# Mutations in an antibody Fv directed at an AraC/XylS-type helix-turn-helix protein

The target was an HTH araC/xylS-type domain-containing protein, of which the sequence used may represent one domain. Its modelled binding site was mostly helical and mixed nonpolar, polar and charged side chains.

Target sequence: MSRLFSGETGLSVRRWRRQMHVVVALPMLAGGKTVQAIADELGYDSAGAFVTMFRKTVGAPPKRFLAERSTRLRGPSLSAGNPSGTAR

Starting Fv: VH: QVQLQQPGAELVKPGASVKMSCKASGYTIFNTLITWVKQRPGQGLEWIGDIFPFFDLTNYNEKFKSKATLTVDTSSSTAYMQLRSLTSEDSAVYYCARGDFRTVPHPPKGSYWGQGTSVTVSS VL: DIVLTQSPVSLAVSLGQRATISCRASESVSDKLFNGMYWYQQKPGQAPKLLIYRWSNLASGIPARFSGSGSRTDFTLTIHPVEADDVATYYCQQFDGPENTFGGGTKLEIK

Folding the sequences together gives this model.
């Protein structure tokens, strides 16, 4: 018997917005932007407010989360021309 | 450069299933949103669904919930779509596309769409 | 659910003139950060190409003769001056939170 897998429906707009803020922040973090710069760009009152949202949304503060997941989040380096961002 | 690579064509029989790939290069697929779109010959674009591996999140157009299954293999940077119980109505070009460009201030130059997989369901 | 209705279904425009393509939403499209109206060009046998993102922003590499405008429920793609390379089908797409939809398409021809 096959199980139909379906995505989350009826997500609250607020939860979806927080998830999208994380989506936007991930490449910025991986690219080396500071938490303060990211908070400013996303319209948070402070770096602390952004960190609280991030921790609440993904379960860890941005710096720890990036360290734990760095191999999965790394894309091409900020400098063009390097292979796939996995070697230096 | 960022690219999404899709197989060009699939010929399948009615009632069968097909699983098509969308391989990402030039970026990591884990933290992106991949969108799937159907286009029947001479017709418009239909949204099938999105997958975002970071949140283990899939969203389907209700029309396609019983037809399509979206998955991602992050280790190979490949998204997949499986279509089941194929009929002639499923004959179409199927595109994968990056959906995350909506979340950046200025989308970088590059191709955001795969070139599409043409599925032909022959009786 | 937001339905997008494009008009006209097709149009023919002389070279050098203005083409105007309308996209009407069944509900107001929110102007929140991740929502927006997007426009694509698709030539036969090709994947769609992004022209306009988030309302009126010109995508990288797209000529300035393409422009997007509108708000709430009424949106317009304008091409001026129309060139031969613009023969294609044009689609609007909206995002409103996790949902997204496409318009039915508008075919542009040179008369």

Numbering runs sequentially along each chain. Antibody residues are marked heavy or light, and unmarked residues belong to the target. All structures and binding changes were computed, and none was checked by experiment. Each variant was compared with the template, the best design up to that point.

## Variant 1: heavy N31F/T103E

Heavy N31F/T103E left predicted binding essentially unchanged and was not kept. It added an aromatic ring to CDR-H1 and a negative charge to CDR-H3. Neither the starting Fv nor the variant could be placed reliably on the target, so their contacts could not be compared.

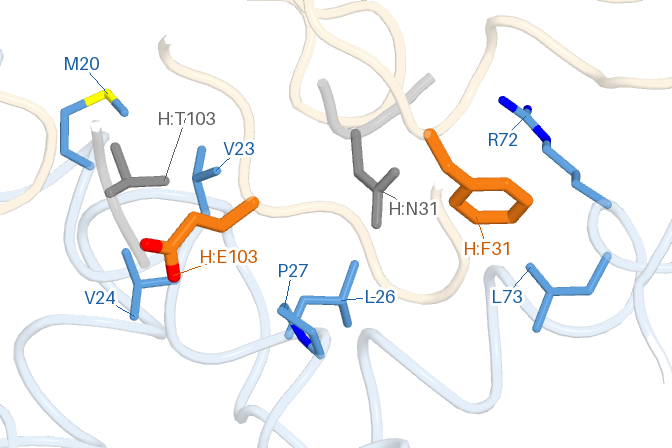
Heavy N31F/T103E is shown with old side chains in gray, new ones in orange and target residues, including V23, L26 and P27, in blue. Here and below, any dashes link polar atoms that lie close in one sampled model; only those that persist from model to model count as bonds in the text.

## Variant 2: heavy L57F/P105S

Predicted binding was stronger with heavy L57F/P105S, which became the template. The Fv now adopted a defined orientation. In CDR-H3, heavy S105 lay against E41 and formed a hydrogen bond to it, while heavy F57 in CDR-H2 grazed W16 and Q19. Serine offers hydrogen-bond donors and backbone freedom that proline lacks, which may have helped, but neither mutation was tested alone.

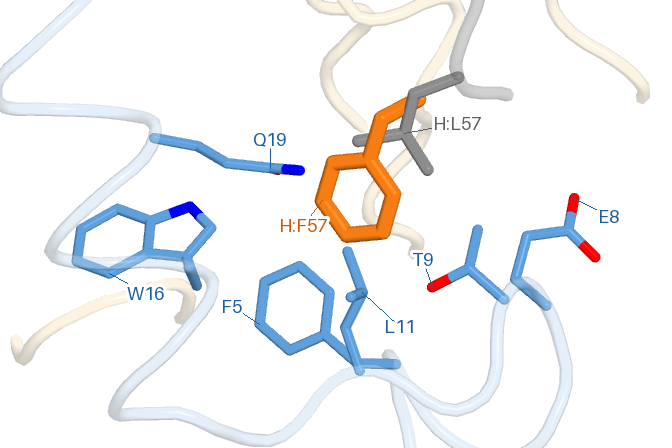
Heavy L57F is shown with target residues including W16 and Q19.

## Variant 3: heavy S105A and light L33S

Heavy S105A with light L33S gave a predicted loss and was discarded. In the template, light L33 of CDR-L1 rested against L42 and made a backbone hydrogen bond to R17, while heavy S105 bonded to E41. The variant had no dependable placement. Losing the serine hydroxyl, the leucine's nonpolar surface or both could have been responsible.

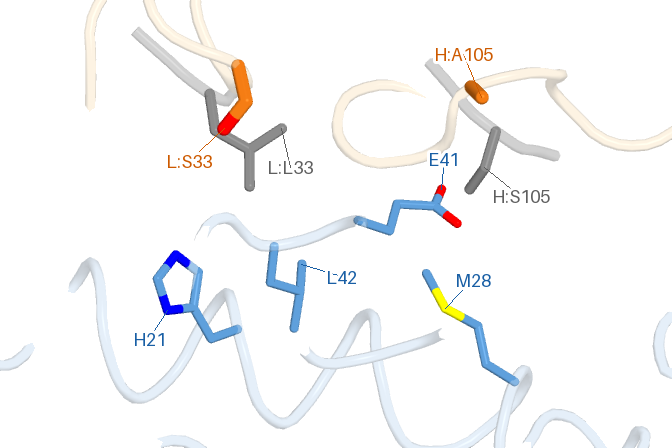
Light L33S and heavy S105A are overlaid on the template's pose, with H21, M28, E41 and L42.

## Variant 4: heavy F30Y/F52Y and light F34H

Computed binding went down with heavy F30Y/F52Y and light F34H, so the template was retained. Heavy F52 in CDR-H2 had covered W16, Q19 and M20, and light F34 in CDR-L1 had met M20, H21 and V24. Heavy F30 in CDR-H1 had made no consistent contact. More polar rings may have suited this largely nonpolar patch less well, although the variant's own contacts were unresolved.

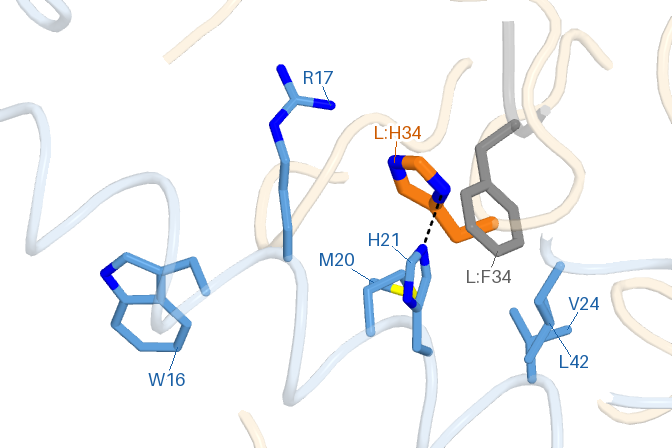
Light F34H is shown with target residues including M20, H21 and V24.

## Variant 5: heavy F55L/F57L

Heavy F55L/F57L in CDR-H2 was predicted to weaken binding and was dropped. Heavy F55 had spanned Q19, V22, V23 and T57, whereas leucine reached only Q19 and V22. Heavy L57 settled against Q19 but lacked the phenylalanine's faint contact with W16. As the Fv shifted, heavy F52 left W16 and M20 for L26, suggesting that the cost extended beyond the mutated positions.

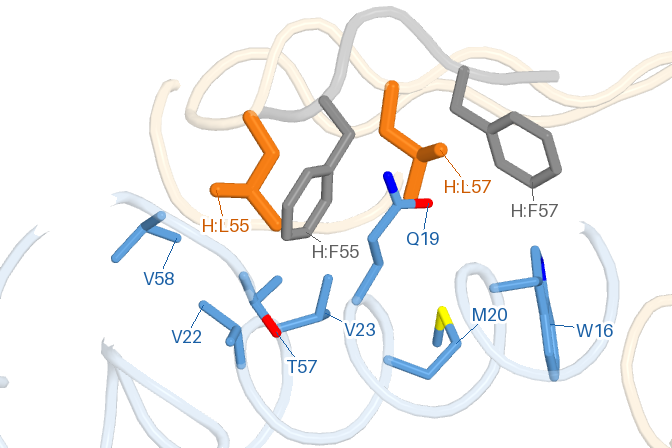
Heavy F55L/F57L is shown with target residues including Q19, V22, V23 and T57.

## Variant 6: light G97E/P98Y

Light G97E/P98Y in CDR-L3 caused a large predicted loss and was rejected. Light P98 had nestled against V13 and W16, and light G97 had brushed W16 and R17. No reliable arrangement emerged for the variant. Glycine and proline both shape turns, so these larger replacements may have distorted the loop or crowded the target helix.

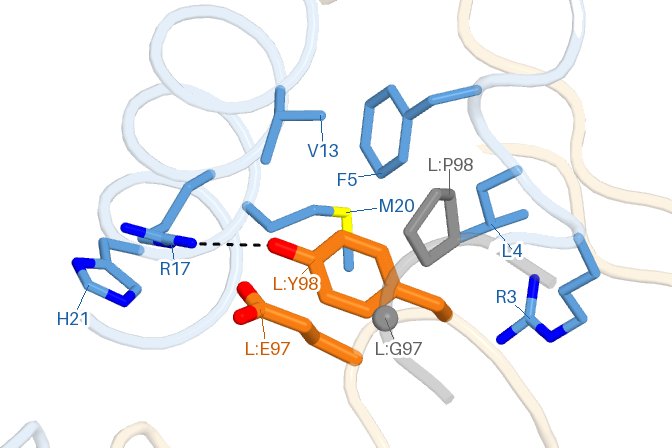
Light G97E/P98Y is shown with target residues including V13 and R17.

## Variant 7: heavy G99S and light F34D

Predicted binding was about the same with heavy G99S and light F34D, and neither was carried forward. Heavy position 99 in CDR-H3 made no lasting contact before or after. Light D34 kept the phenylalanine's contact with M20, lost H21 and V24, and formed a salt bridge to R17. That ion pair may have been offset by the lost packing and by a shift that brought positively charged light K32 near R17.

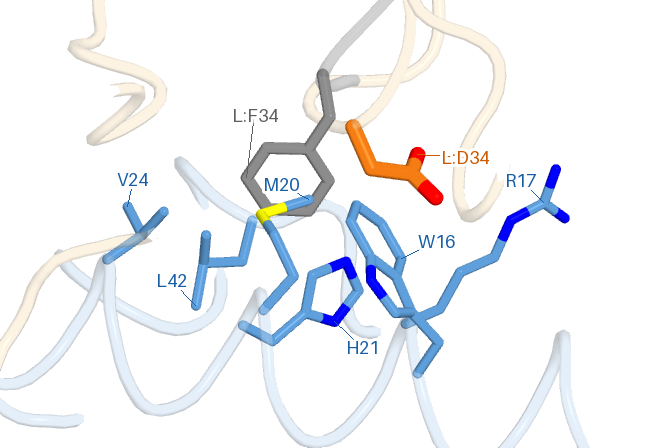
Light F34D is shown with target residues including R17, M20, H21 and V24.

## Variant 8: heavy R102F and light P98M

With heavy R102F and light P98M, predicted binding was much weaker, and the template stood. Heavy R102 of CDR-H3 had lain against W16, which light P98 contacted along with V13. Both mutations therefore altered the tryptophan's surroundings, a plausible cause that could not be checked because the variant's position was uncertain.

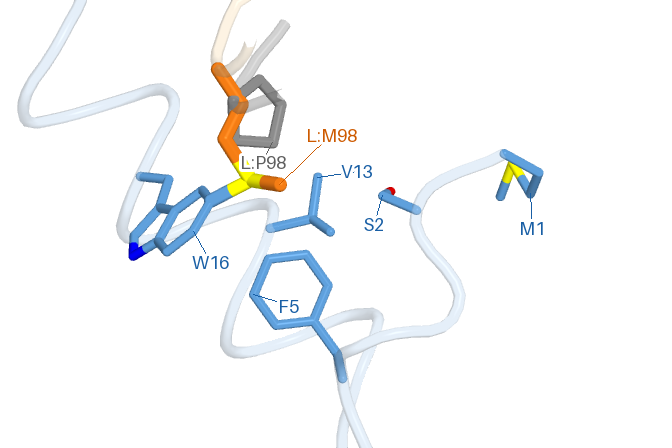
Light P98M is shown with target residues including V13 and W16.

## Variant 9: heavy T58H/H106Y and light P98I

Computed binding fell sharply for heavy T58H/H106Y with light P98I, which was set aside. Its interface could not be modelled with confidence. In the template, heavy T58 in CDR-H2 had no stable contact, and heavy H106 in CDR-H3 only skimmed K33. Losing the proline's fit against V13 and W16 was thus the likeliest explanation, though unproven.

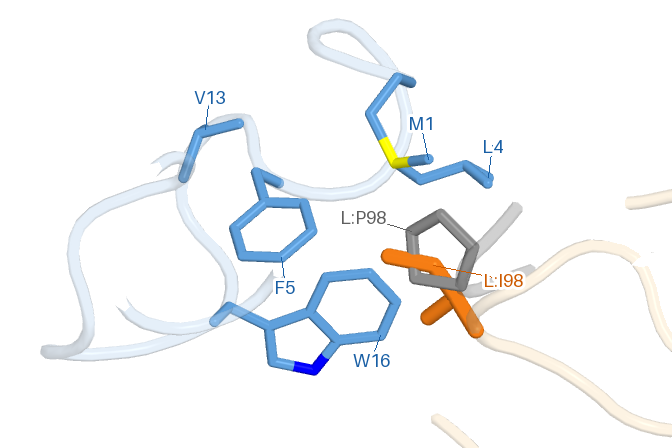
Light P98I is shown with target residues including F5, V13 and W16.

## Variant 10: heavy L33Y/H106E and light P98Y

Heavy L33Y/H106E with light P98Y reduced predicted binding and was not adopted. Heavy L33 in CDR-H1 and heavy H106 had made only marginal contacts, with M20 and K33 respectively. The new contacts were undetermined, but the result again suggested that compact proline suited V13 and W16 better than a larger side chain.

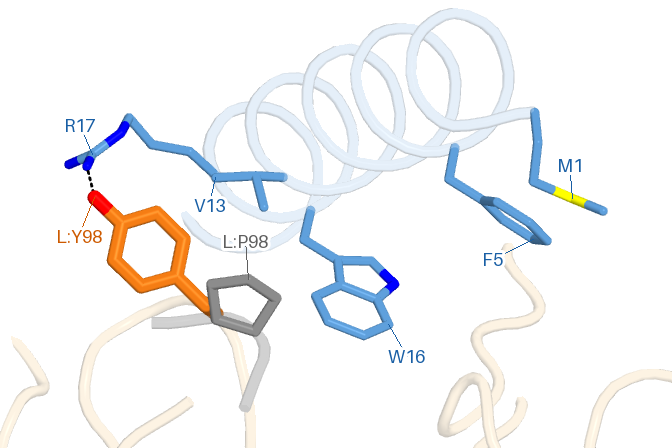
Light P98Y is shown with target residues including V13, W16 and R17.

## Variant 11: heavy F55T/H106L

Heavy F55T/H106L improved predicted binding and became the template. Where heavy F55 had leaned on Q19, V22, V23 and T57, threonine hydrogen-bonded to Q19 and touched T57 and V58. Its hydroxyl and methyl groups plausibly matched this mixed surface. Heavy L106 lost the histidine's slight contact with K33, and a shift seated heavy F57 against W16. The two mutations' contributions could not be separated.

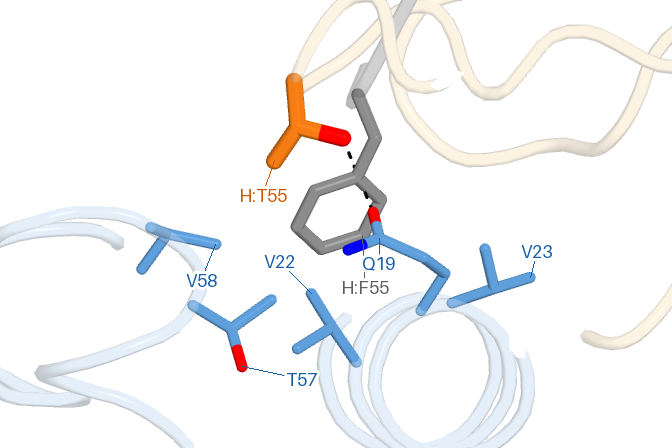
Heavy F55T is shown with Q19, V22, V23, T57 and V58.

## Variant 12: heavy F52Q/T55Q

A predicted loss followed heavy F52Q/T55Q, and the template was kept. Heavy F52 had contacted W16, Q19, M20 and V23, of which glutamine retained only V23. Heavy Q55 still touched Q19 but lacked the threonine's hydrogen bond and its contacts with T57 and V58. Flexible amides apparently replaced neither the broad ring nor the short hydroxyl-bearing side chain.

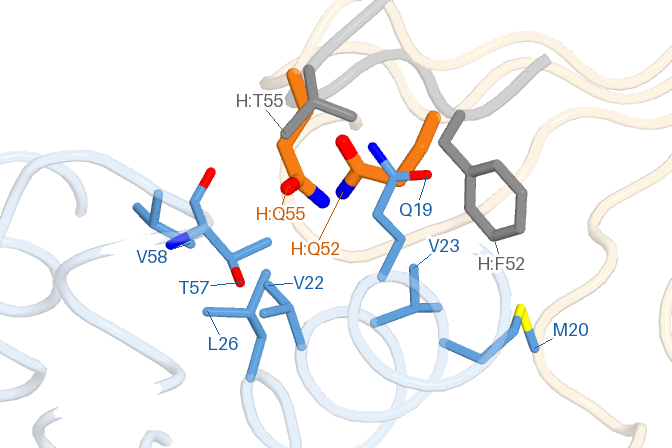
Heavy F52Q/T55Q is shown with target residues including Q19, M20, V23 and T57.

## Variant 13: heavy N31F/T32Y

Heavy N31F/T32Y in CDR-H1 made little difference to computed binding and was not retained. Heavy F31 kept the asparagine's contact with L26 and added L66 and L73. Heavy Y32 met P27, whereas threonine had grazed V23. The Fv shifted and light K32 lost contact with R17, which may have cancelled any benefit from the added packing.

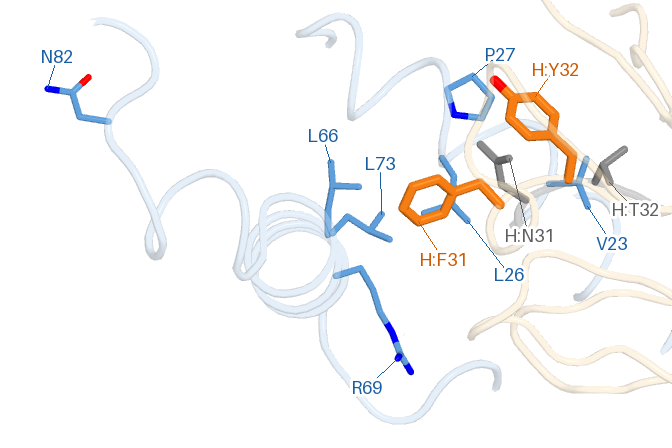
Heavy N31F/T32Y is shown with target residues including L26, P27, L66 and L73.

## Variant 14: heavy F101Y/S105R and light F95H

Computed binding held roughly level with heavy F101Y/S105R and light F95H, leaving the template in place. In CDR-H3, heavy Y101 extended the phenylalanine's contact with M20 to V23 and V24, while heavy R105 gave up the serine's now marginal contact with E41. In CDR-L3, light F95H removed a contact with W16. Elsewhere, light F34 gained W16 and light K32 lost R17. These changes appeared to balance.

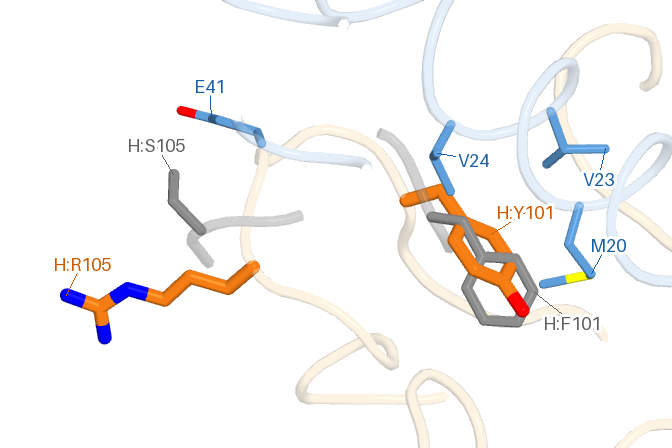
Heavy F101Y/S105R is shown with M20, V23, V24 and E41.

## Variant 15: heavy F30T/R102Y/G110L

Heavy F30T/R102Y/G110L was predicted to strengthen binding and became the template. Heavy F30 had rested on F65 and R69, whereas threonine only brushed V23 and L26. Heavy Y102 lost the arginine's slight contact with P27, and heavy position 110, also in CDR-H3, had no steady contact in either design.

These contacts did not explain the predicted gain, which may have been indirect. The Fv shifted, bringing heavy F101 onto V24, heavy V104 onto L42 and heavy P108 onto W16. In exchange, heavy F52 lost V23, light K32 lost R17 and light F34 lost V24.

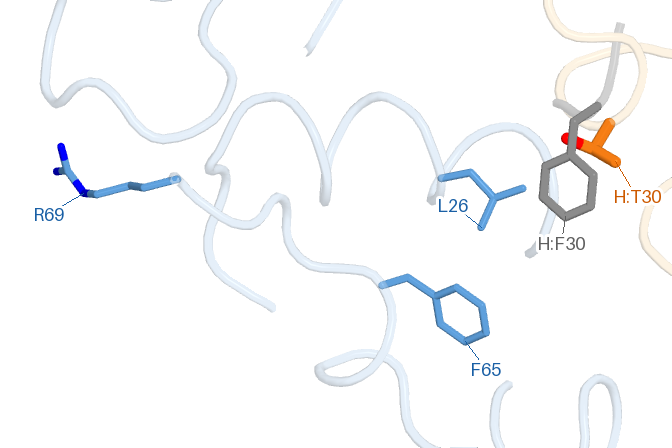
Heavy F30T is shown with L26, F65 and R69.

## Combined mutations: heavy F30T/F55T/L57F/R102Y/P105S/H106L/G110L

The best design was variant 15, which also carried the mutations of variants 2 and 11. Its predicted binding was far stronger than that of the starting Fv, and its interface was modelled with moderate confidence.

Final Fv: VH: QVQLQQPGAELVKPGASVKMSCKASGYTITNTLITWVKQRPGQGLEWIGDIFPFTDFTNYNEKFKSKATLTVDTSSSTAYMQLRSLTSEDSAVYYCARGDFYTVSLPPKLSYWGQGTSVTVSS VL: DIVLTQSPVSLAVSLGQRATISCRASESVSDKLFNGMYWYQQKPGQAPKLLIYRWSNLASGIPARFSGSGSRTDFTLTIHPVEADDVATYYCQQFDGPENTFGGGTKLEIK

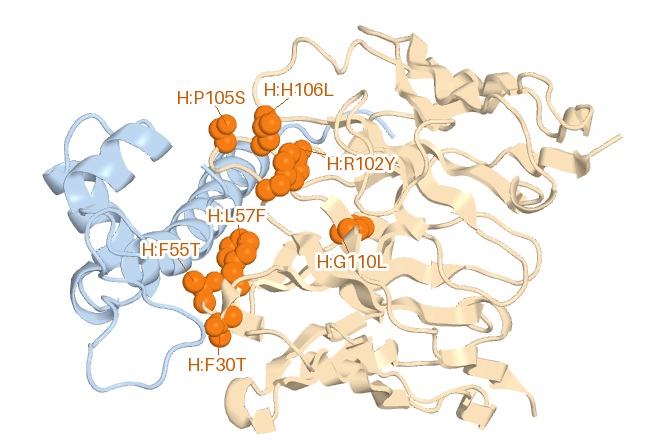
The final complex is shown with the target in pale blue, the Fv in pale orange and side chains that differ from the start as orange spheres.

The predictions favored a largely nonpolar enclosure for W16, built from heavy L33, F52, N59 and P108 and light F34, F95 and P98. Heavy F101 and V104 extended the packing across M20, V23, V24 and L42. Heavy F54 covered V22, L26, V58 and F65, and heavy F57 met R15 and Q19. The clearest preferences were for phenylalanine at heavy position 52, a small hydrogen-bonding partner for Q19 at heavy position 55, and proline at light position 98.

The predictions disfavored larger residues in place of light P98, more polar ones in place of heavy F52, and leucine or glutamine at heavy position 55. Variants with extra CDR-H1 aromatics or a salt bridge to R17 offered no net predicted gain. Because every variant combined mutations, these preferences for individual positions remained inferences.